Student: The target is a bacterial DUF1902 domain-containing protein.

Target sequence: MKKTINFTISKDNIYYFAVCTDFPIVTQAKTLDELAYNIKEATELHFDGENLTELGLSSNPRIRVSLLIQ

Starting minibinder: NNNGLRFEVDLKYARDKYKEVKAVAEKLEDEKVKELLKELEELMEKFKGMGDEVILPSEQFTVYVKLMNVLFRAIKRVREVLRRQ

This is the structural model for those sequences.
């Protein structure tokens, strides 16, 4: 049973991109503040009307975001 | 600094969900559903002829992000309309 939904962040010249490792959830934004909002919105949208337990998730999973800084 | 970003994408998932929502949406009399389905069809066309698993540069991945957003907004709206019936 997964208690977290994991995203990895990358950036090109225009956008920050967030890609979920566990589900086909993707989003983007021009700022990190917008990206955080969009990650929450995309996650909620993806699971709208779904039974989280049938998808292998706990009832209130946390969102974990990983950013590689070089 | 990483302008060479590449994204692995599962177009089969998107195509399967599109077929599922379209089959239900065509039976509904809802203007928002019609608007979302039209936008979704235009976005799906941009990936016509590609395989099921592809690697996209960031510019095309941006289009895929919009596709997934519109797709799930359409699924949500269809469910809302069906709940009212």
């Amino acid at each position: 049973m997964k208690k977290t939904i994991n995203f990895t962040i990358s950036k090109d010249n225009i956008y920050y991109f967030a890609v979920c490792t566990d589900f086909p959830i993707v989003t983007q934004a021009k700022t990190l503040d917008e990206l955080a909002y969009n990650i929450k919105e995309a996650t909620e949208l993806h699971f709208d009307g779904e039974n989280l337990t049938e998808l292998g998730l706990s009832s209130n999973p946390r969102i974990r975001v990983s950013l590689l800084i070089q | 600094n990483n302008n060479g970003l590449r994204f692995e994408v599962d177009l089969k998932y998107a195509r399967d969900k599109y077929k599922e929502v379209k089959a239900v949406a065509e039976k509904l009399e809802d203007e928002k559903v019609k608007e979302l389905l039209k936008e979704l069809e235009e976005l799906m066309e941009k990936f016509k002829g590609m395989g099921d698993e592809v690697i996209l540069p960031s510019e095309q991945f941006t289009v895929y992000v919009k596709l997934m957003n519109v797709l799930f907004r359409a699924i949500k709206r269809v469910r809302e309309v069906l709940r009212r019936q």

Tutor: All structures and binding effects here are model predictions, not experimental findings.

Student: Is a binder with valine in place of Met44 and alanine in place of Ile75 worth synthesizing for tighter binding?

Tutor: Yes, it is predicted to bind better, and it becomes the baseline. Neither position contacts the target steadily, before or after. The binder's Arg79 switches its salt bridge from target Glu50 to Asp48, so the benefit may be indirect.

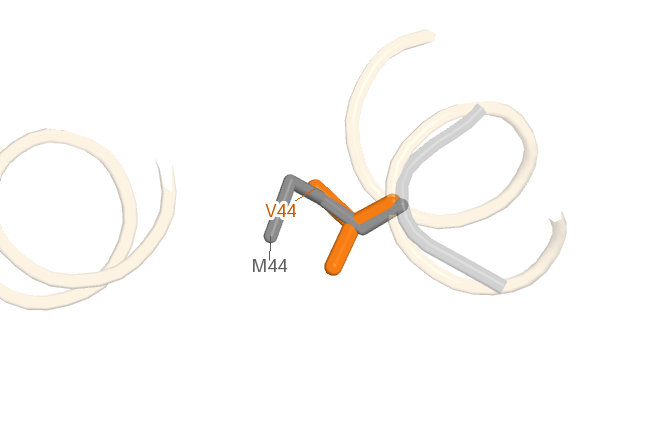
Valine in place of Met44, with no target residue close enough to draw; close-ups show old side chains gray, new ones orange and target residues blue. Here and below, any dashes link polar atoms that lie close in one sampled model; the text goes by what most predictions agree on, which may be fewer bonds.

Student: Do tryptophan in place of Tyr13, phenylalanine in place of Tyr18 and methionine in place of Phe61 damage the binder's interface?

Tutor: No, predicted binding holds, and the baseline stays. Trp13 still meets target Pro24, and position 18 remains off the interface. Met61 keeps the nonpolar contacts with target Phe17 and Val26 but loses Val19.

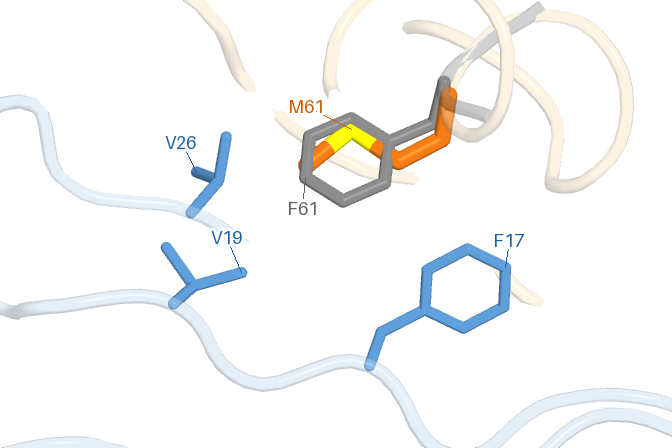
Methionine in place of Phe61, with target Phe17, Val19 and Val26.

Student: Label tyrosine in place of Val65 with histidine in place of Phe72 as gain, loss or neutral.

Tutor: A large predicted loss. Tyr65 still lies against target Val26, Thr27 and Gln28, but the binder shifts. His72 hydrogen-bonds to target His46 while giving up Leu45. Crowding at 65 or lost nonpolar contact at 72 could be responsible.

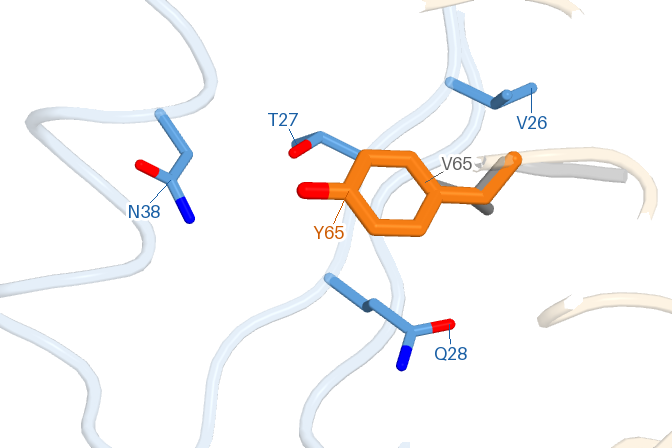
Tyrosine in place of Val65, with target Val26, Thr27 and Gln28.

Student: Is the mutant with isoleucine in place of Val44, serine in place of Thr62 and aspartate in place of Asn69 worth making?

Tutor: No, it is expected to bind far worse, and its position on the target is uncertain. Thr62 normally rests against target Gln28 and hydrogen-bonds to it. Serine lacks its methyl group, which may matter, but the other substitutions could too.

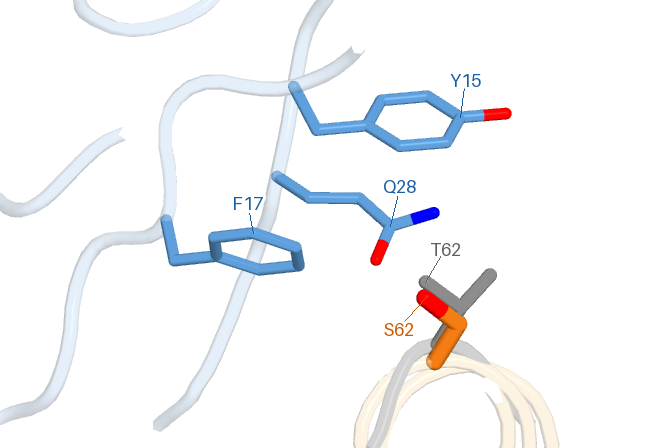
Serine in place of Thr62, overlaid on the earlier pose, with target Tyr15, Phe17 and Gln28.

Student: Would glutamate in place of Asn3, arginine in place of Tyr13 and leucine in place of Lys76 harm the interface?

Tutor: Yes, predicted binding suffers greatly, and no reliable complex emerges. In the baseline, Tyr13 meets target Pro24, and Lys76 meets target Leu45 and Asp48. Losing a ring beside proline, or a positive charge beside aspartate, could be costly.

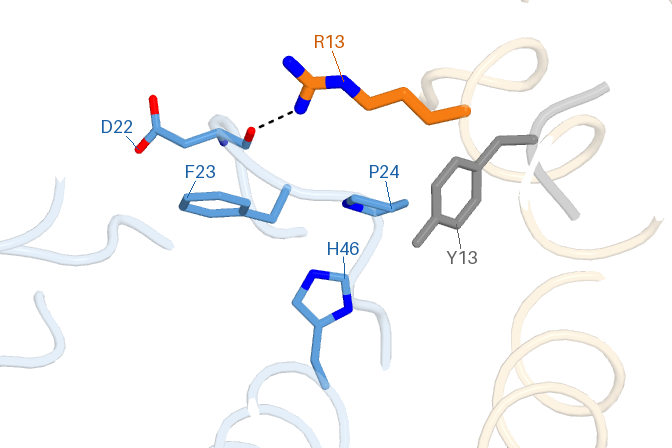
Arginine in place of Tyr13, with target Asp22, Phe23, Pro24 and His46.

Student: How would you label tyrosine in place of Thr62 with arginine in place of Phe72?

Tutor: A large computed loss, with no trustworthy placement. Tyrosine may be too bulky beside target Gln28, and arginine brings charge where phenylalanine covers target Leu45 and His46.

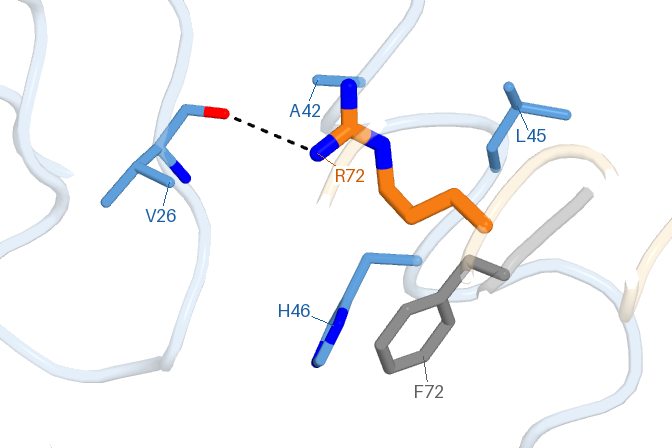
Arginine in place of Phe72, with target Ala42, Leu45 and His46.

Student: Is phenylalanine in place of Tyr64 with methionine in place of Arg83 worth synthesizing?

Tutor: No, modelled binding is far worse, and the docking is uncertain. Phenylalanine retains the ring that Tyr64 offers target Val26, and Arg83 has no steady partner, so the contacts don't explain this result.

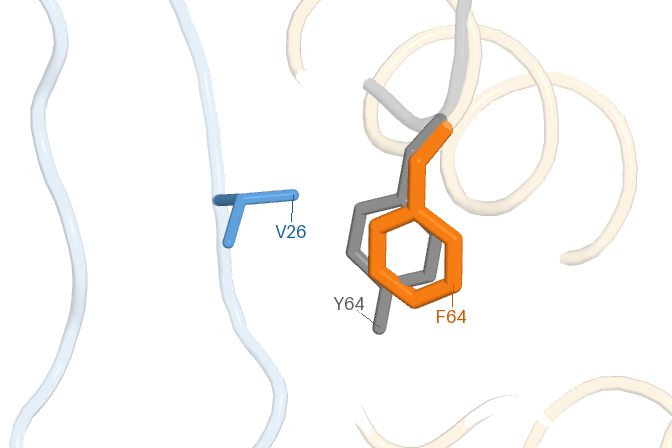
Phenylalanine in place of Tyr64, overlaid on the earlier pose, with target Val26.

Student: Does valine in place of Phe61 with arginine in place of Met68 damage the interface?

Tutor: Yes, severely, in the prediction. Val61 reaches target Phe17 but no longer Val19 or Val26. Arg68 trades methionine's packing against target Pro24 and Val26 for hydrogen bonds to His46 and the Pro24 backbone. These apparently cannot replace the nonpolar contact.

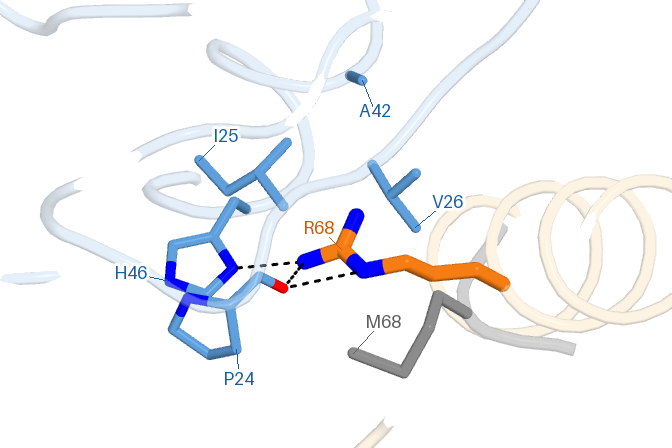
Arginine in place of Met68, with target Pro24, Val26 and His46.

Student: Gain, loss or neutral for histidine in place of Ser58 with isoleucine in place of Phe61?

Tutor: A large predicted loss. His58 gives up serine's hydrogen bond to target Asp12 and its contact with Phe17. Ile61 keeps only target Phe17, suggesting that short, branched side chains cannot span this patch.

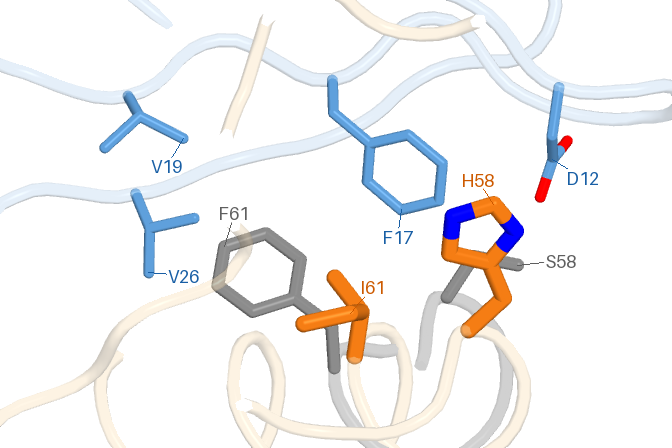
Histidine in place of Ser58 and isoleucine in place of Phe61, with target Asp12, Phe17, Val19 and Val26.

Student: For tighter binding, should I try serine in place of Asn3 with tyrosine in place of Phe72?

Tutor: No, expect far weaker binding, with no dependable pose. Asn3 only grazes target Asp12 and Asn13, whereas Phe72 sits against target Leu45 and His46. An added hydroxyl may fit poorly there, though this mutant doesn't isolate it.

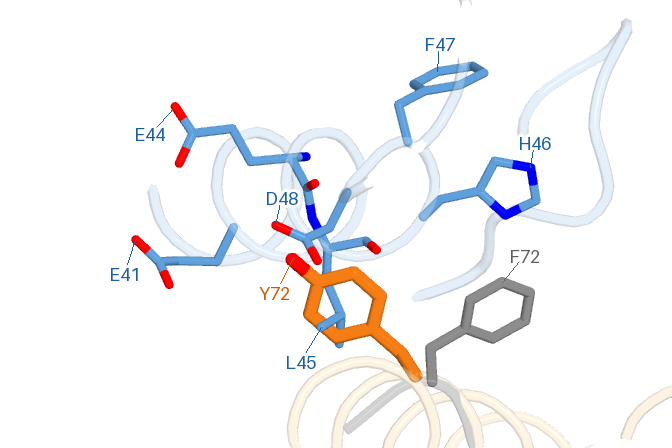
Tyrosine in place of Phe72, overlaid on the earlier pose, with target Leu45 and His46.

Student: Would leucine in place of Tyr13 with tyrosine in place of Phe61 hurt binding?

Tutor: Yes, predicted binding drops sharply, and the arrangement is unresolved. Leucine removes the ring beside target Pro24, while tyrosine might bury a polar group among target Phe17, Val19 and Val26.

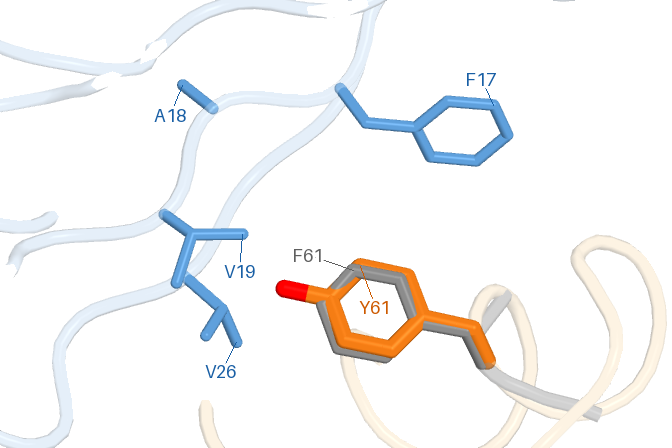
Tyrosine in place of Phe61, with target Phe17, Val19 and Val26.

Student: Label the mutant with methionine in place of Asn2, histidine in place of Tyr13 and aspartate in place of Tyr64.

Tutor: A large modelled loss, without a credible complex. The original residues touch target Asp12, Pro24 and Val26, respectively. A negative charge beside nonpolar Val26 is one plausible cause.

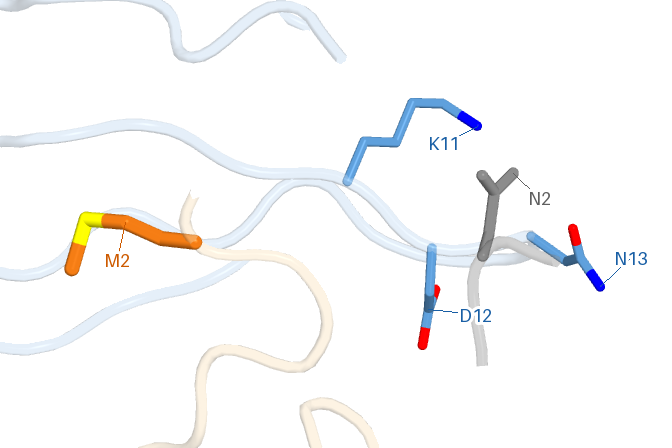
Methionine in place of Asn2, overlaid on the earlier pose, with target Lys11, Asp12 and Asn13.

Student: Are serine in place of Asn2, lysine in place of Glu20 and methionine in place of Phe61 worth making together?

Tutor: Yes, predicted binding improves, and this becomes the baseline. Ser2 touches target Asp12 more lightly than asparagine, Lys20 has no steady partner, and Met61 again keeps target Phe17 and Val26 without Val19. The contacts don't explain the gain, and Met61 also appears in a neutral mutant, so it cannot take the credit.

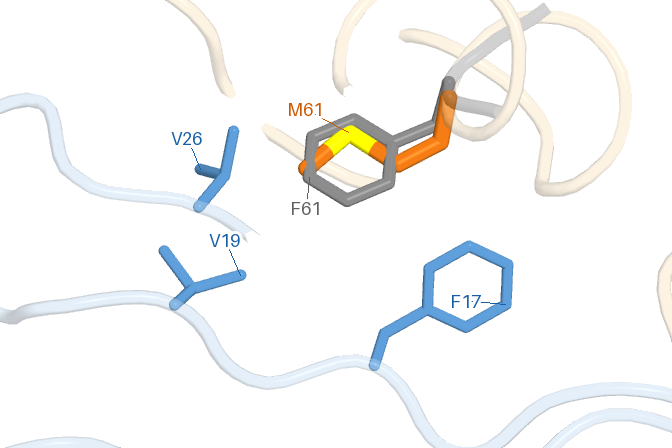
Methionine in place of Phe61, with target Phe17, Val19 and Val26.

Student: Does lysine in place of Glu39 with aspartate in place of Asn69 damage this baseline's interface?

Tutor: Yes, computed binding suffers badly. The binder shifts, and position 69 goes from brushing target Leu45 to lying against target Leu32 and Leu67, unpromising neighbors for a charge. Position 39 stays off the interface.

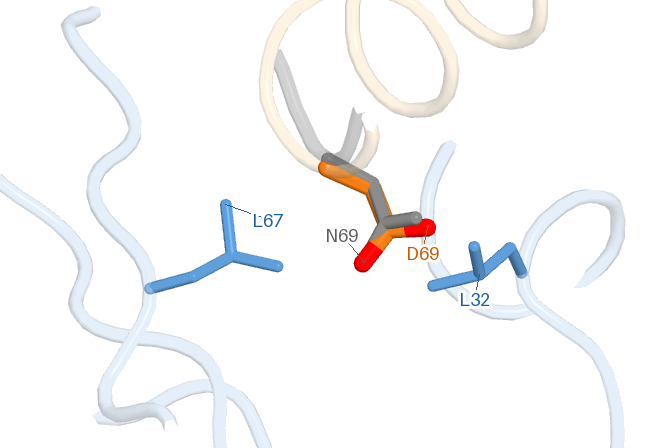
Aspartate in place of Asn69, the old binder overlaid on the new pose, with target Leu32 and Leu67.

Student: What label fits valine in place of Ala14, threonine in place of Glu53 and aspartate in place of Asn69?

Tutor: Neutral, as modelled, so the baseline stays. Positions 14 and 53 have no steady target contact, and Asp69 brushes target Leu45 just as asparagine does. The effect of Asp69 therefore seems to depend on the accompanying substitutions.

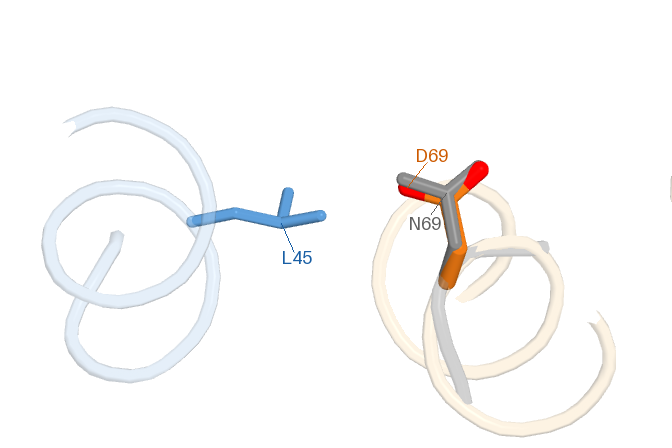
Aspartate in place of Asn69, with target Leu45.

Student: Is isoleucine in place of Leu5 with lysine in place of Arg79 worth synthesizing?

Tutor: Probably not; predicted binding looks unchanged, and neither is kept. Ile5 preserves the contacts with target Ser10, Lys11 and Asp12. Lys79 packs less against target Asp48 but retains the salt bridge and backbone hydrogen bond, and binder Lys76 gains a salt bridge there too.

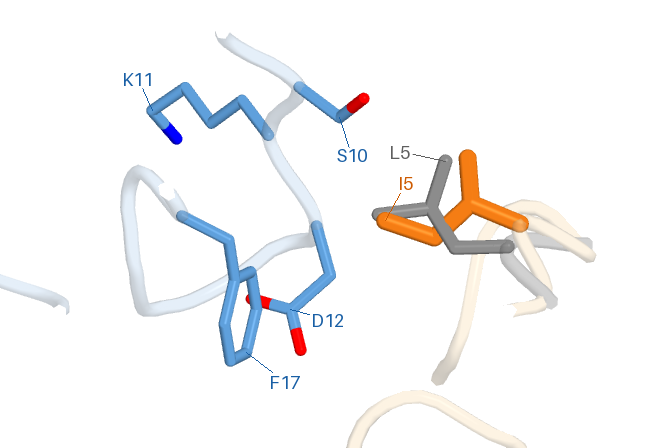
Isoleucine in place of Leu5, with target Ser10, Lys11, Asp12 and Phe17.

Student: Would tryptophan in place of both Met61 and Asn69 harm the interface?

Tutor: Yes, expected binding is far worse. The binder docks differently: position 61 leaves target Phe17 and Val26 for the surface around Ala36 and Ile39, while Trp69 lands near target Tyr16 and Leu32. The large rings may not fit the original interface.

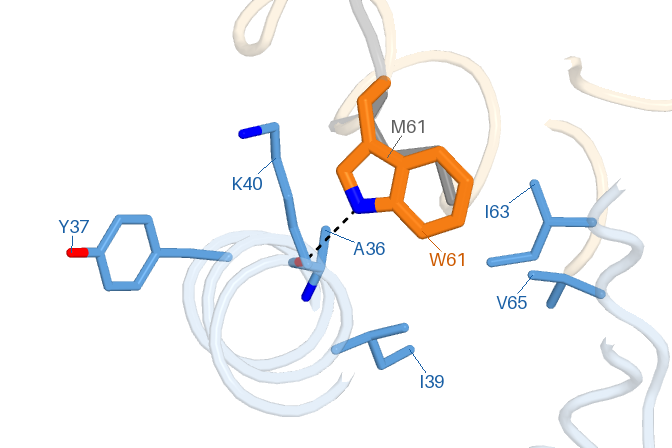
Tryptophan in place of Met61, the old binder overlaid on the new pose, with target Ala36, Ile39, Lys40 and Ile63.

Student: Is tyrosine in place of both Asn3 and Thr62 a gain, a loss or neutral?

Tutor: A large predicted loss. Tyr3 loses asparagine's contact with target Asp12. Tyr62 touches target Tyr15 and Gln28 but lacks threonine's hydrogen bond to Gln28, and the extra surface apparently doesn't compensate.

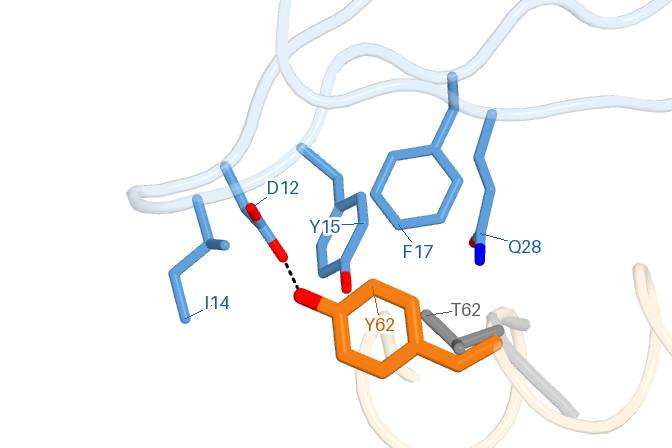
Tyrosine in place of Thr62, with target Tyr15, Phe17 and Gln28.

Student: Which design is best overall?

Tutor: The one carrying Ser2, Lys20, Val44, Met61 and Ala75, which is predicted to bind far better than the start, with a confidently modelled interface.

Final sequence: NSNGLRFEVDLKYARDKYKKVKAVAEKLEDEKVKELLKELEELVEKFKGMGDEVILPSEQMTVYVKLMNVLFRAAKRVREVLRRQ

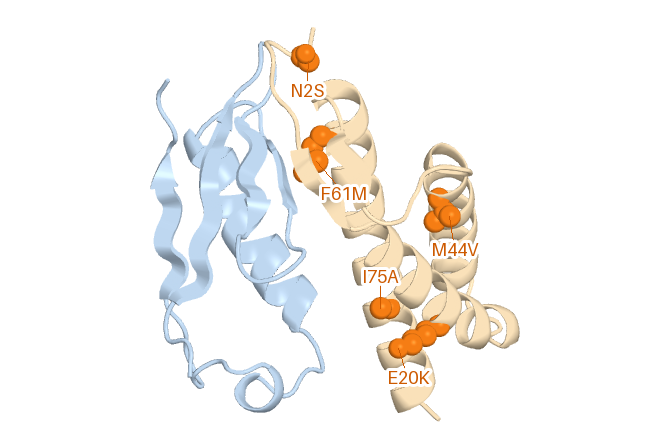
The final complex, with the target pale blue, the binder pale orange and side chains that differ from the start as orange spheres.

Student: What does this target want from a binder?

Tutor: The predictions favor a largely nonpolar face on the binder's third helix. Methionine or phenylalanine at 61, with Tyr64, Val65 and Met68, covers the target around Phe17, Pro24 and Val26, helped by binder Phe7 and Tyr13. Phe72 covers target Leu45 and His46.

Around that face, they favor small hydrogen-bonding residues, Ser58 for target Asp12 and Thr62 for target Gln28, plus positive charges at 76 and 79 near target Asp48. Leucine or isoleucine serves at 5.

They disfavor short branched residues or larger rings at 61, extra bulk at 58, 62 and 65, and added charge or polarity at 64, 68 and 72. Each warning is an inference, because every mutant combines substitutions.